# Designing a minibinder against a DUF86 domain-containing protein

How do you cover an oily patch that has charges around its rim? That is the problem posed by this site on a DUF86 domain-containing protein from Gammaproteobacteria. Its helices present leucine, isoleucine and tyrosine next to lysine and aspartate, so a binder must shield nonpolar surface from water without stranding a charge.

The target sequence: MPDSYYLSAIRLNAKTYQSELNELHDILAQRNLSTFEYRAAERALQVSIETAIGVAKHWAKSLSGMSPSEAYQAFEVISQHQHLNLEQLTNWRKVIGLRNALVHDYLNIDPNIVRSIIAQNYYQQIFDFITQGTRALESV

The starting binder: SPNPFNSMDDIAIYLEAFELRKRQRRDGSVSDEVYSLARQLFEAAKRRDKERYQEVKRRLKAALRRQ

The two are predicted to dock like this:
């Protein structure tokens, strides 16, 4: 069971990465990212998705009594308990696919994938979920 | 500059095609039709051809459902 120290650390780290991604979004409105900035975007996305998956597994366990073995299963349990609608659940399958590519194939994917996620604010759903999930876990 | 990645769906299908190409290279388990469409998707993305990308995306999704 996650304690309040864990939840506070998660929130602080999420706020930091969200601020970083928001800054990169603003840069992309003006110019392309440098190589250094692009690597920062990849890392921020990867860590934020992994954080959301961890929160999802704790939350699913609190709802069902069992820890899901697969990342997507955690989001399915949360959706079954009416905390995510079907559109949100479908989007989480896509976000998990992105995380897998960032971990296993980051040198080989089209860099416009990451740029589009940043430029179009698609990363915001990750932080909305972390906020929602940490609040749920905080309430026992 | 045109960018074919204008939705999470556009991004997701690209990443799925990437995995299909890896699978085909590893063990040949992907049909000729699906593999050809995955390659066409990458080519459309490289050329930044949005209309072609959307056409190939629709065809690839249909081919995947038939498997």
């Amino acid at each position: 069971m996650p304690d309040s120290y864990y939840l506070s650390a998660i929130r602080l780290n999420a706020k930091t990465y969200q601020s970083e991604l928001n800054e990169l979004h603003d840069i992309l409105a003006q110019r392309n990212l440098s190589t250094f900035e692009y690597r920062a975007a990849e890392r921020a996305l990867q860590v934020s998705i992994e954080t959301a998956i961890g929160v999802a597994k704790h939350w699913a366990k609190s709802l069902s009594g069992m820890s899901p073995s697969e990342a997507y299963q955690a989001f399915e349990v949360i959706s079954q308990h009416q905390h995510l609608n079907l559109e949100q659940l479908t989007n989480w399958r896509k976000v998990i696919g992105l995380r897998n590519a960032l971990v296993h194939d980051y040198l080989n994917i089209d860099p416009n994938i990451v740029r589009s996620i940043i430029a179009q604010n698609y990363y915001q759903q990750i932080f909305d979920f972390i906020t929602q999930g940490t609040r749920a876990l905080e309430s026992v | 500059s045109p960018n074919p990645f204008n939705s999470m769906d556009d991004i997701a299908i690209y990443l799925e095609a990437f995995e299909l190409r890896k699978r085909q290279r590893r063990d040949g388990s992907v049909s000729d039709e699906v593999y050809s469409l995955a390659r066409q998707l990458f080519e459309a993305a490289k050329r930044r051809d949005k209309e072609r990308y959307q056409e190939v995306k629709r065809r690839l999704k249909a081919a995947l459902r038939r498997q």

Every structure and outcome here reflects a prediction model's view of the interface, not a laboratory measurement.

The binder has 67 residues, so any higher number belongs to the target. Initially, Phe5 in its opening loop rests against the target's Asp110, Asn112 and Ile113. Its first helix sets Met8 against Lys94 and Tyr122, Ile11 against Ile113, Ile117 and Tyr122, and Leu15 against Leu98 and Ala101. The binder's Asp9, Lys22 and Arg48 form salt bridges with Lys94, Asp105 and Asp110, respectively.

1. After Asn3 to Ser, Phe18 to Arg and Lys22 to Arg, the binder is predicted to lose affinity relative to the start. Arg18 gains a salt bridge to the target's Asp105 and a hydrogen bond to the Asn108 backbone, but position 22 gives up its own bridge to Asp105. Ser3 loses the hydrogen bond to Ser116, and the binder's Tyr14 loses one to Asp110. The gains apparently fail to cover the losses.

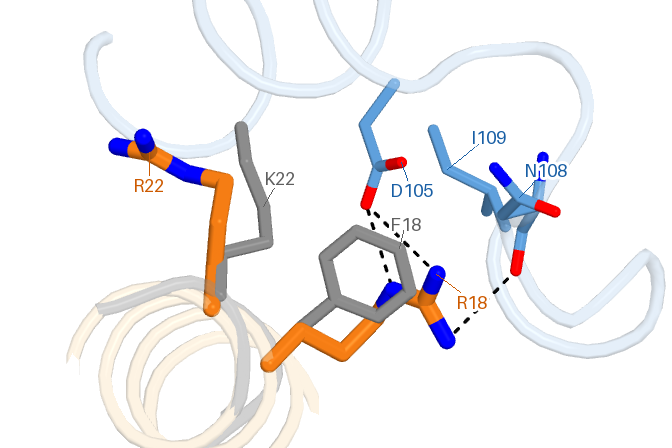
Phe18 to Arg and Lys22 to Arg, with old side chains gray, new ones orange, and the target's Asp105, Asn108 and Ile109 blue. Each close-up shows one of several predicted models, with close polar atoms joined by dashes; only those that persist from model to model count as bonds in the text.

2. The variant with Phe5 to Glu, Ala12 to Gly and Leu15 to Ala is likely to bind far less avidly than the start. It cannot be placed reliably, so its contacts are unknown. All three edits remove nonpolar surface that met the target, including Ala12's contact with Lys94, but none can be blamed individually.

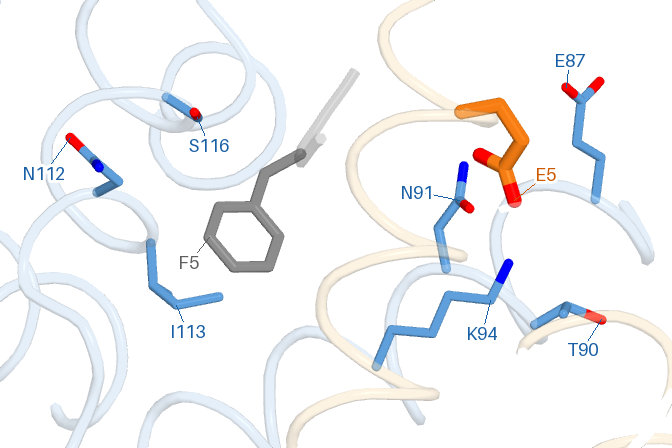
Phe5 to Glu, overlaid on the earlier pose, with target residues including Asn112, Ile113 and Ser116.

3. With Phe5 to Glu, Phe18 to Leu and Arg23 to Gln, the complex is expected to form much less readily. Again, no dependable arrangement emerges. Arg23 had no lasting contact, so suspicion falls on the two lost rings, one beside the target's Ile113 and the other against Asp105 and Asn108.

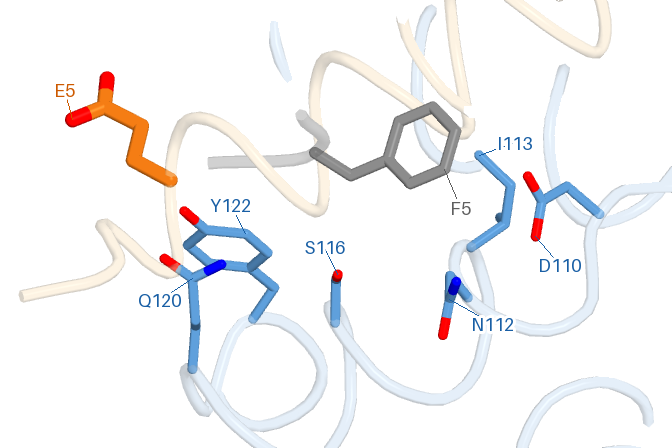
Phe5 to Glu, superimposed on the earlier pose near the target's Asp110, Asn112 and Ile113.

4. Phe5 to Glu, Phe18 to Leu and Ala45 to Leu leave a much weaker predicted binder. It docks differently, with Glu5 holding nothing steadily and Leu18 only grazing the target's Gly97 and Ala101. Leu45, in the second helix, merely brushes Asp110, as alanine did. The two rings may have helped hold the starting orientation.

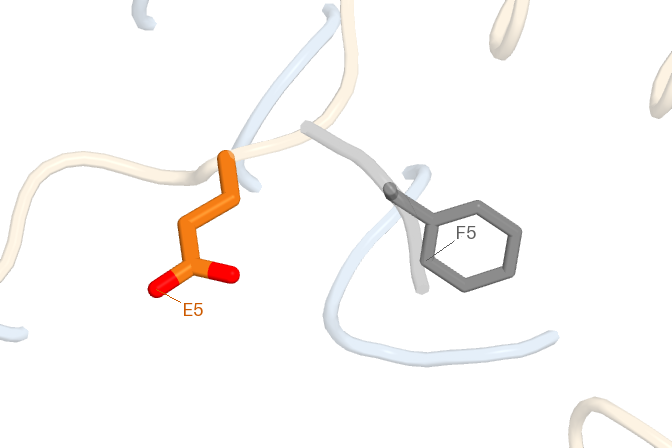
Phe5 to Glu, with the old binder laid onto the new pose and no target residue near enough to draw.

5. With Asn6 to Leu and Ala45 to Leu, the modelled grip is tighter than before. Asn6 offered a backbone hydrogen bond to the target's Tyr122. In a shifted pose, Leu6 lies against Asn112, Ile113 and Ser116 and makes a backbone hydrogen bond to Gln120, while Leu45 now presses on Asp110 and Ile113. Covering Ile113 with two leucines plausibly outweighs the contacts lost by the binder's Asn3 and Phe5. Both edits carry forward.

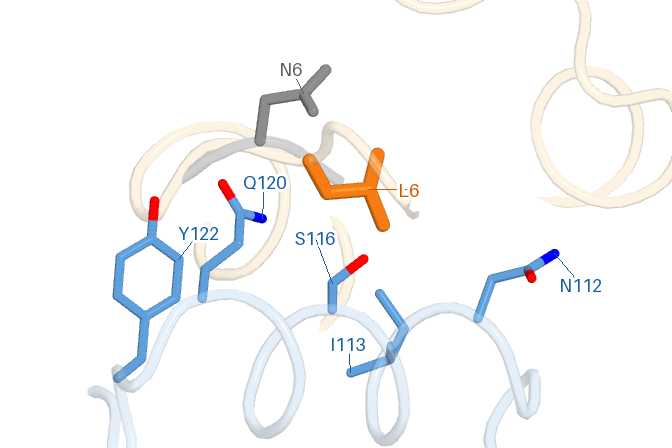
Asn6 to Leu among the target's Asn112, Ile113, Ser116, Gln120 and Tyr122.

6. For Leu15 to Val, Phe18 to Ile and Val34 to Ile, the computed binding verdict is favorable. Val15 keeps leucine's contacts with the target's Gly97 and Leu98. Ile18 retains only Ala101 from the ring's broader footprint, and position 34 stays out of the interface. The binder's Arg48 regains its salt bridge to Asp110. Smaller side chains may let the helix seat better, though the contacts do not establish this. This becomes the best design so far.

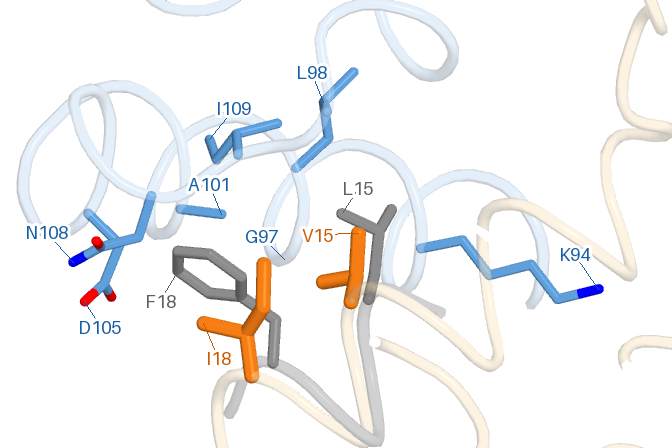
Phe18 to Ile and Leu15 to Val, with target residues including Gly97, Leu98, Ala101 and Asp105.

7. After Leu6 to Asn and Lys22 to Arg, the binder shows a large predicted loss in affinity relative to the best design so far. Asn6 only skims the target's Gln120 and Tyr122, giving up leucine's packing and backbone hydrogen bonds. The binder shifts, Phe5 moves onto Ile113, and Arg22 leans on His104. Neither contact seems to replace the leucine.

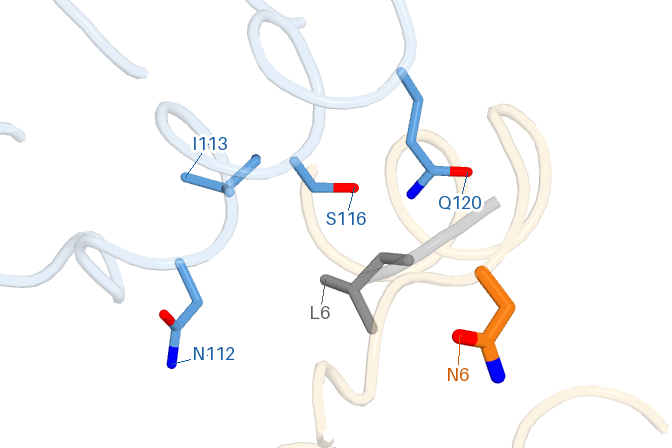
Leu6 to Asn beside the target's Asn112, Ile113, Ser116 and Gln120.

8. The variant with Met8 to Leu, Ala12 to Asp and Val15 to Lys is likely to bind far less avidly. Its position on the target is uncertain. Met8 had rested on Tyr122, Ala12 on Lys94, and Val15 on Gly97 and Leu98. Burying a lysine on that last, nonpolar spot would be costly, although the other edits may contribute.

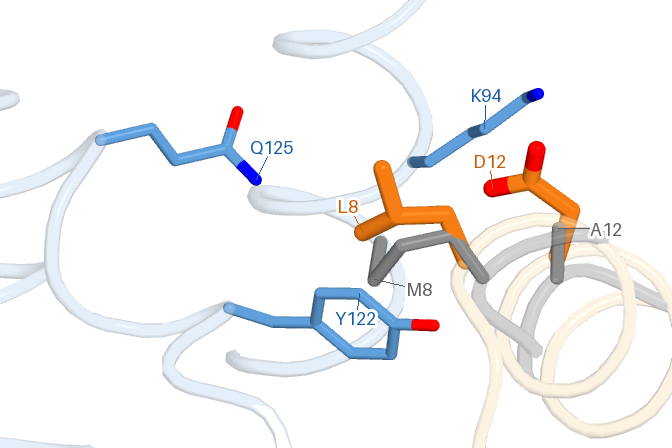
Met8 to Leu and Ala12 to Asp, overlaid on the earlier pose with the target's Lys94, Tyr122 and Gln125.

9. With Leu6 to Asn, Asp32 to Glu and Leu45 to Ala, the complex is expected to form less readily. Asn6 returns to its backbone hydrogen bond with the target's Tyr122, Ala45 hardly reaches Asp110, and position 32 has no stable contact either way. Removing both leucines from Ile113 is the likely cost, even with Phe5 sliding over to cover it.

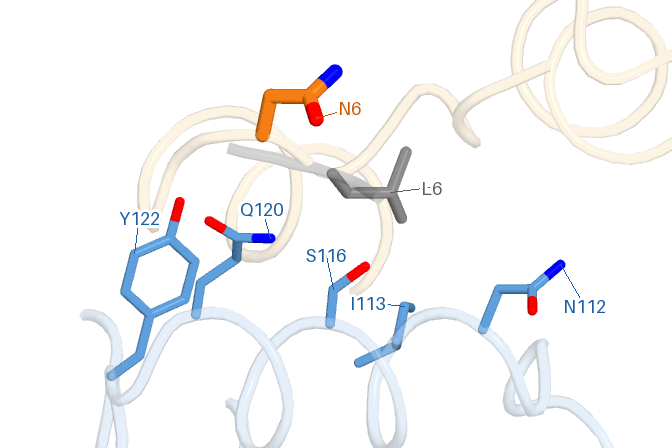
Leu6 to Asn with the target's Asn112, Ile113, Ser116, Gln120 and Tyr122.

10. Phe5 to Trp, Leu6 to Thr and Lys22 to Tyr leave a binder predicted to be much weaker. Phe5 had lain along the target's Arg115, Ser116, Ala119 and Gln120. Now Trp5 and Thr6 make only backbone hydrogen bonds, to Gln120 and Tyr122. Tyr22 finds Tyr106 and Leu107 as the pose shifts, but the binder's Arg48 loses its salt bridge. The new helix contacts seem a poor trade for the loop's packing.

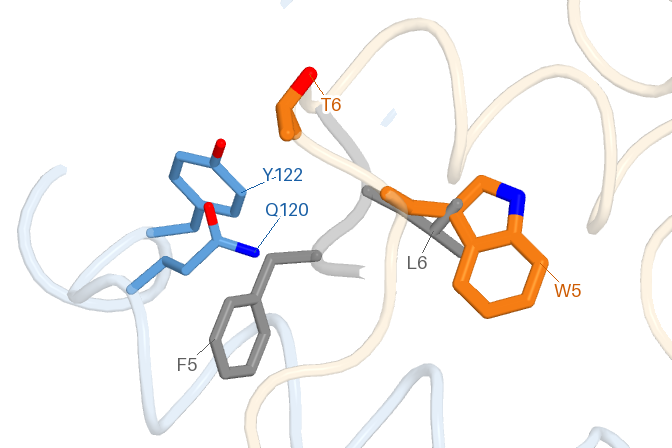
Phe5 to Trp and Leu6 to Thr near the target's Gln120 and Tyr122, with the old binder laid onto the new pose.

11. With Ile18 to Glu, Leu45 to Ala and Arg48 to Gly, the modelled grip is far looser. No trustworthy placement results, but the old contacts suggest why. The edits remove packing on the target's Ile113 and the salt bridge to Asp110, and put an acid where isoleucine met Ala101, near the acidic Asp105.

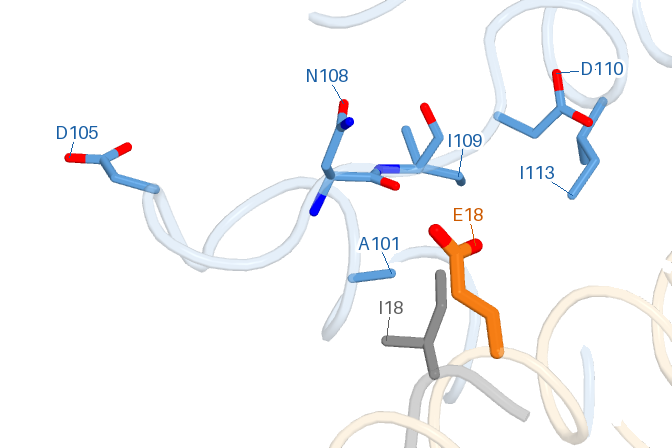
Ile18 to Glu, with target residues including Ala101, Asp105 and Asp110.

12. For Val15 to Thr, Leu45 to Ser and Lys46 to Tyr, the computed verdict is strongly unfavorable. The binding geometry is unresolved. Lys46 had only grazed the target's Asp110, whereas Val15 and Leu45 covered Leu98 and Ile113. Hydroxyl groups probably suit those spots poorly, since they must shed water to pack there.

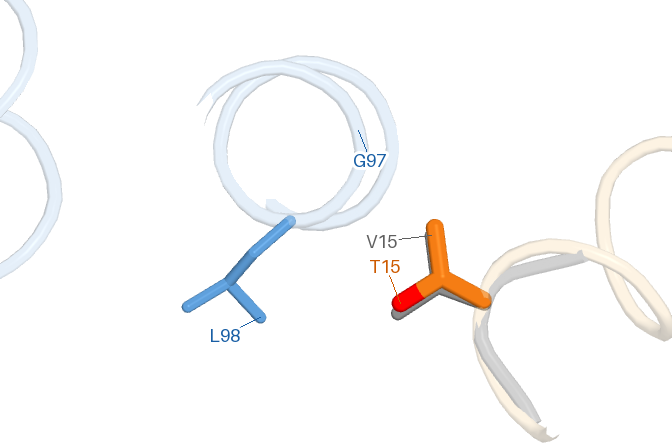
Val15 to Thr, superimposed on the earlier pose beside the target's Gly97 and Leu98.

13. After Leu6 to Gly, Lys22 to Arg and Leu45 to Ala, predicted affinity falls sharply. Gly6 and Ala45 make only glancing contacts, so the target's Ile113 again loses both leucines, and glycine may also loosen the loop. Arg22 reaches His104 and the binder's Asn3 recovers its hydrogen bond to Ser116, apparently without making up the difference.

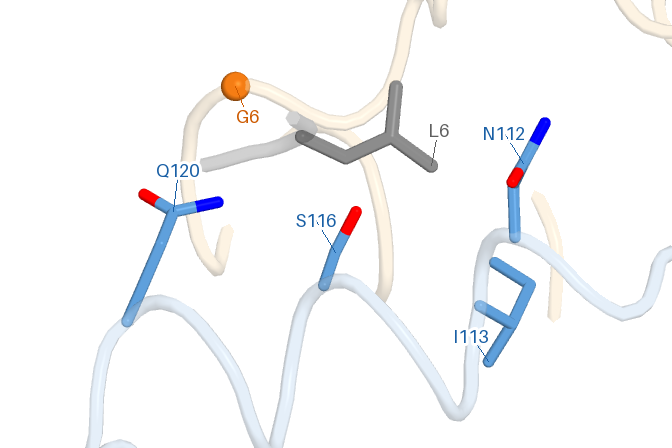
Leu6 to Gly next to the target's Asn112, Ile113, Ser116 and Gln120.

14. The variant with Met8 to Val, Ile18 to Val and Leu45 to Asp is likely to bind far less avidly. It has no convincing docked position. Asp45 would place a negative charge where leucine touched the target's Asp110, making repulsion a reasonable guess. The shorter valines might also fall short of Tyr122 and Ala101.

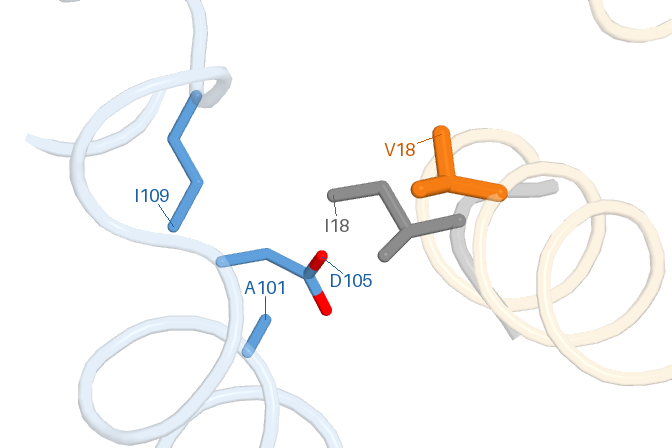
Ile18 to Val, overlaid on the earlier pose with the target's Ala101, Asp105 and Ile109.

15. With Leu6 to Asn and Ile18 to Ser, the complex is expected to form much less readily. Asn6 trades packing on the target's Ile113 and Ser116 for a backbone hydrogen bond to Tyr122. Ser18 leaves Ala101 and just brushes Asp105, while the binder's Val15 slips off Leu98. The loop and helix both appear to lose nonpolar footing.

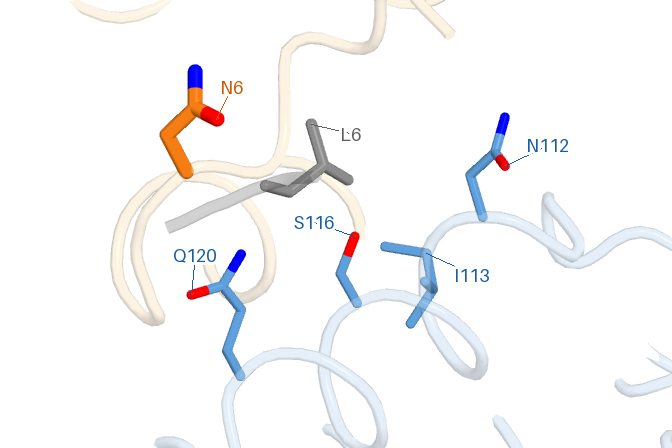
Leu6 to Asn near the target's Asn112, Ile113, Ser116 and Gln120.

16. Pro4 to Ile, Phe5 to Glu and Ala12 to Gly leave a stronger predicted binder. Pro4 only grazed the target, whereas Ile4 makes a backbone hydrogen bond to Asn112, perhaps because replacing proline frees the backbone. Glu5 keeps contact with Gln120. Gly12 scarcely meets Lys94, but the binder's Met8 now settles against it. Glu5 and Gly12 both appeared in much poorer variants, so context seems to matter: with Leu6 anchoring the loop, the ring at position 5 may be dispensable. All three edits are kept.

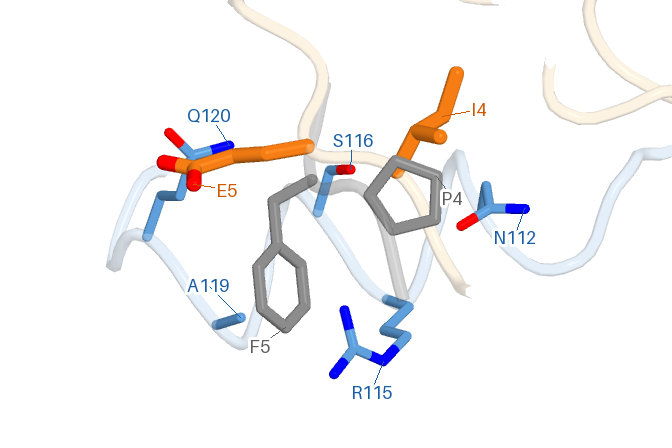
Phe5 to Glu and Pro4 to Ile with the target's Asn112, Arg115, Ser116, Ala119 and Gln120.

The best design overall is variant 16, which also carries the edits of variants 5 and 6. Its interface is modelled with confidence, and it is predicted to bind far better than the start.

The final sequence: SPNIELSMDDIGIYVEAIELRKRQRRDGSVSDEIYSLARQLFEALKRRDKERYQEVKRRLKAALRRQ

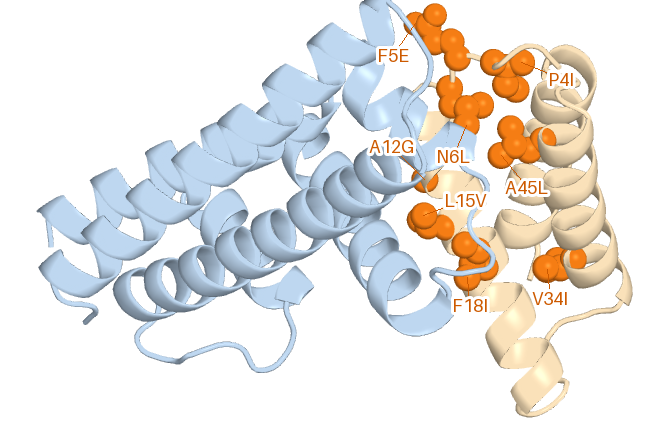
The final complex, with the target pale blue, the binder pale orange, and side chains that differ from the start as orange spheres.

What does this target want? The predictions favor nonpolar cover for its Ile113, supplied by the binder's Leu6, Ile11, Tyr14 and Leu45. Every variant that removes Leu6 or Leu45 fares worse, though always alongside other edits. Along the first helix, they favor Met8 against Lys94 and Tyr122, and compact hydrophobic side chains at 15 and 18, with Val15 on Gly97 and Leu98 and Ile18 ending up against Asp105. Ile11 and Tyr14 are never edited, so their case rests on contacts alone.

Around that core, the favored design makes backbone hydrogen bonds from positions 4 and 6 to the target's Asn112, Ser116 and Gln120, and pairs Arg48 with Asp110. The predictions argue against small or polar residues at 6 and 45, charges or hydroxyls at 15 and 18, and giving up Phe5 before the loop has another anchor.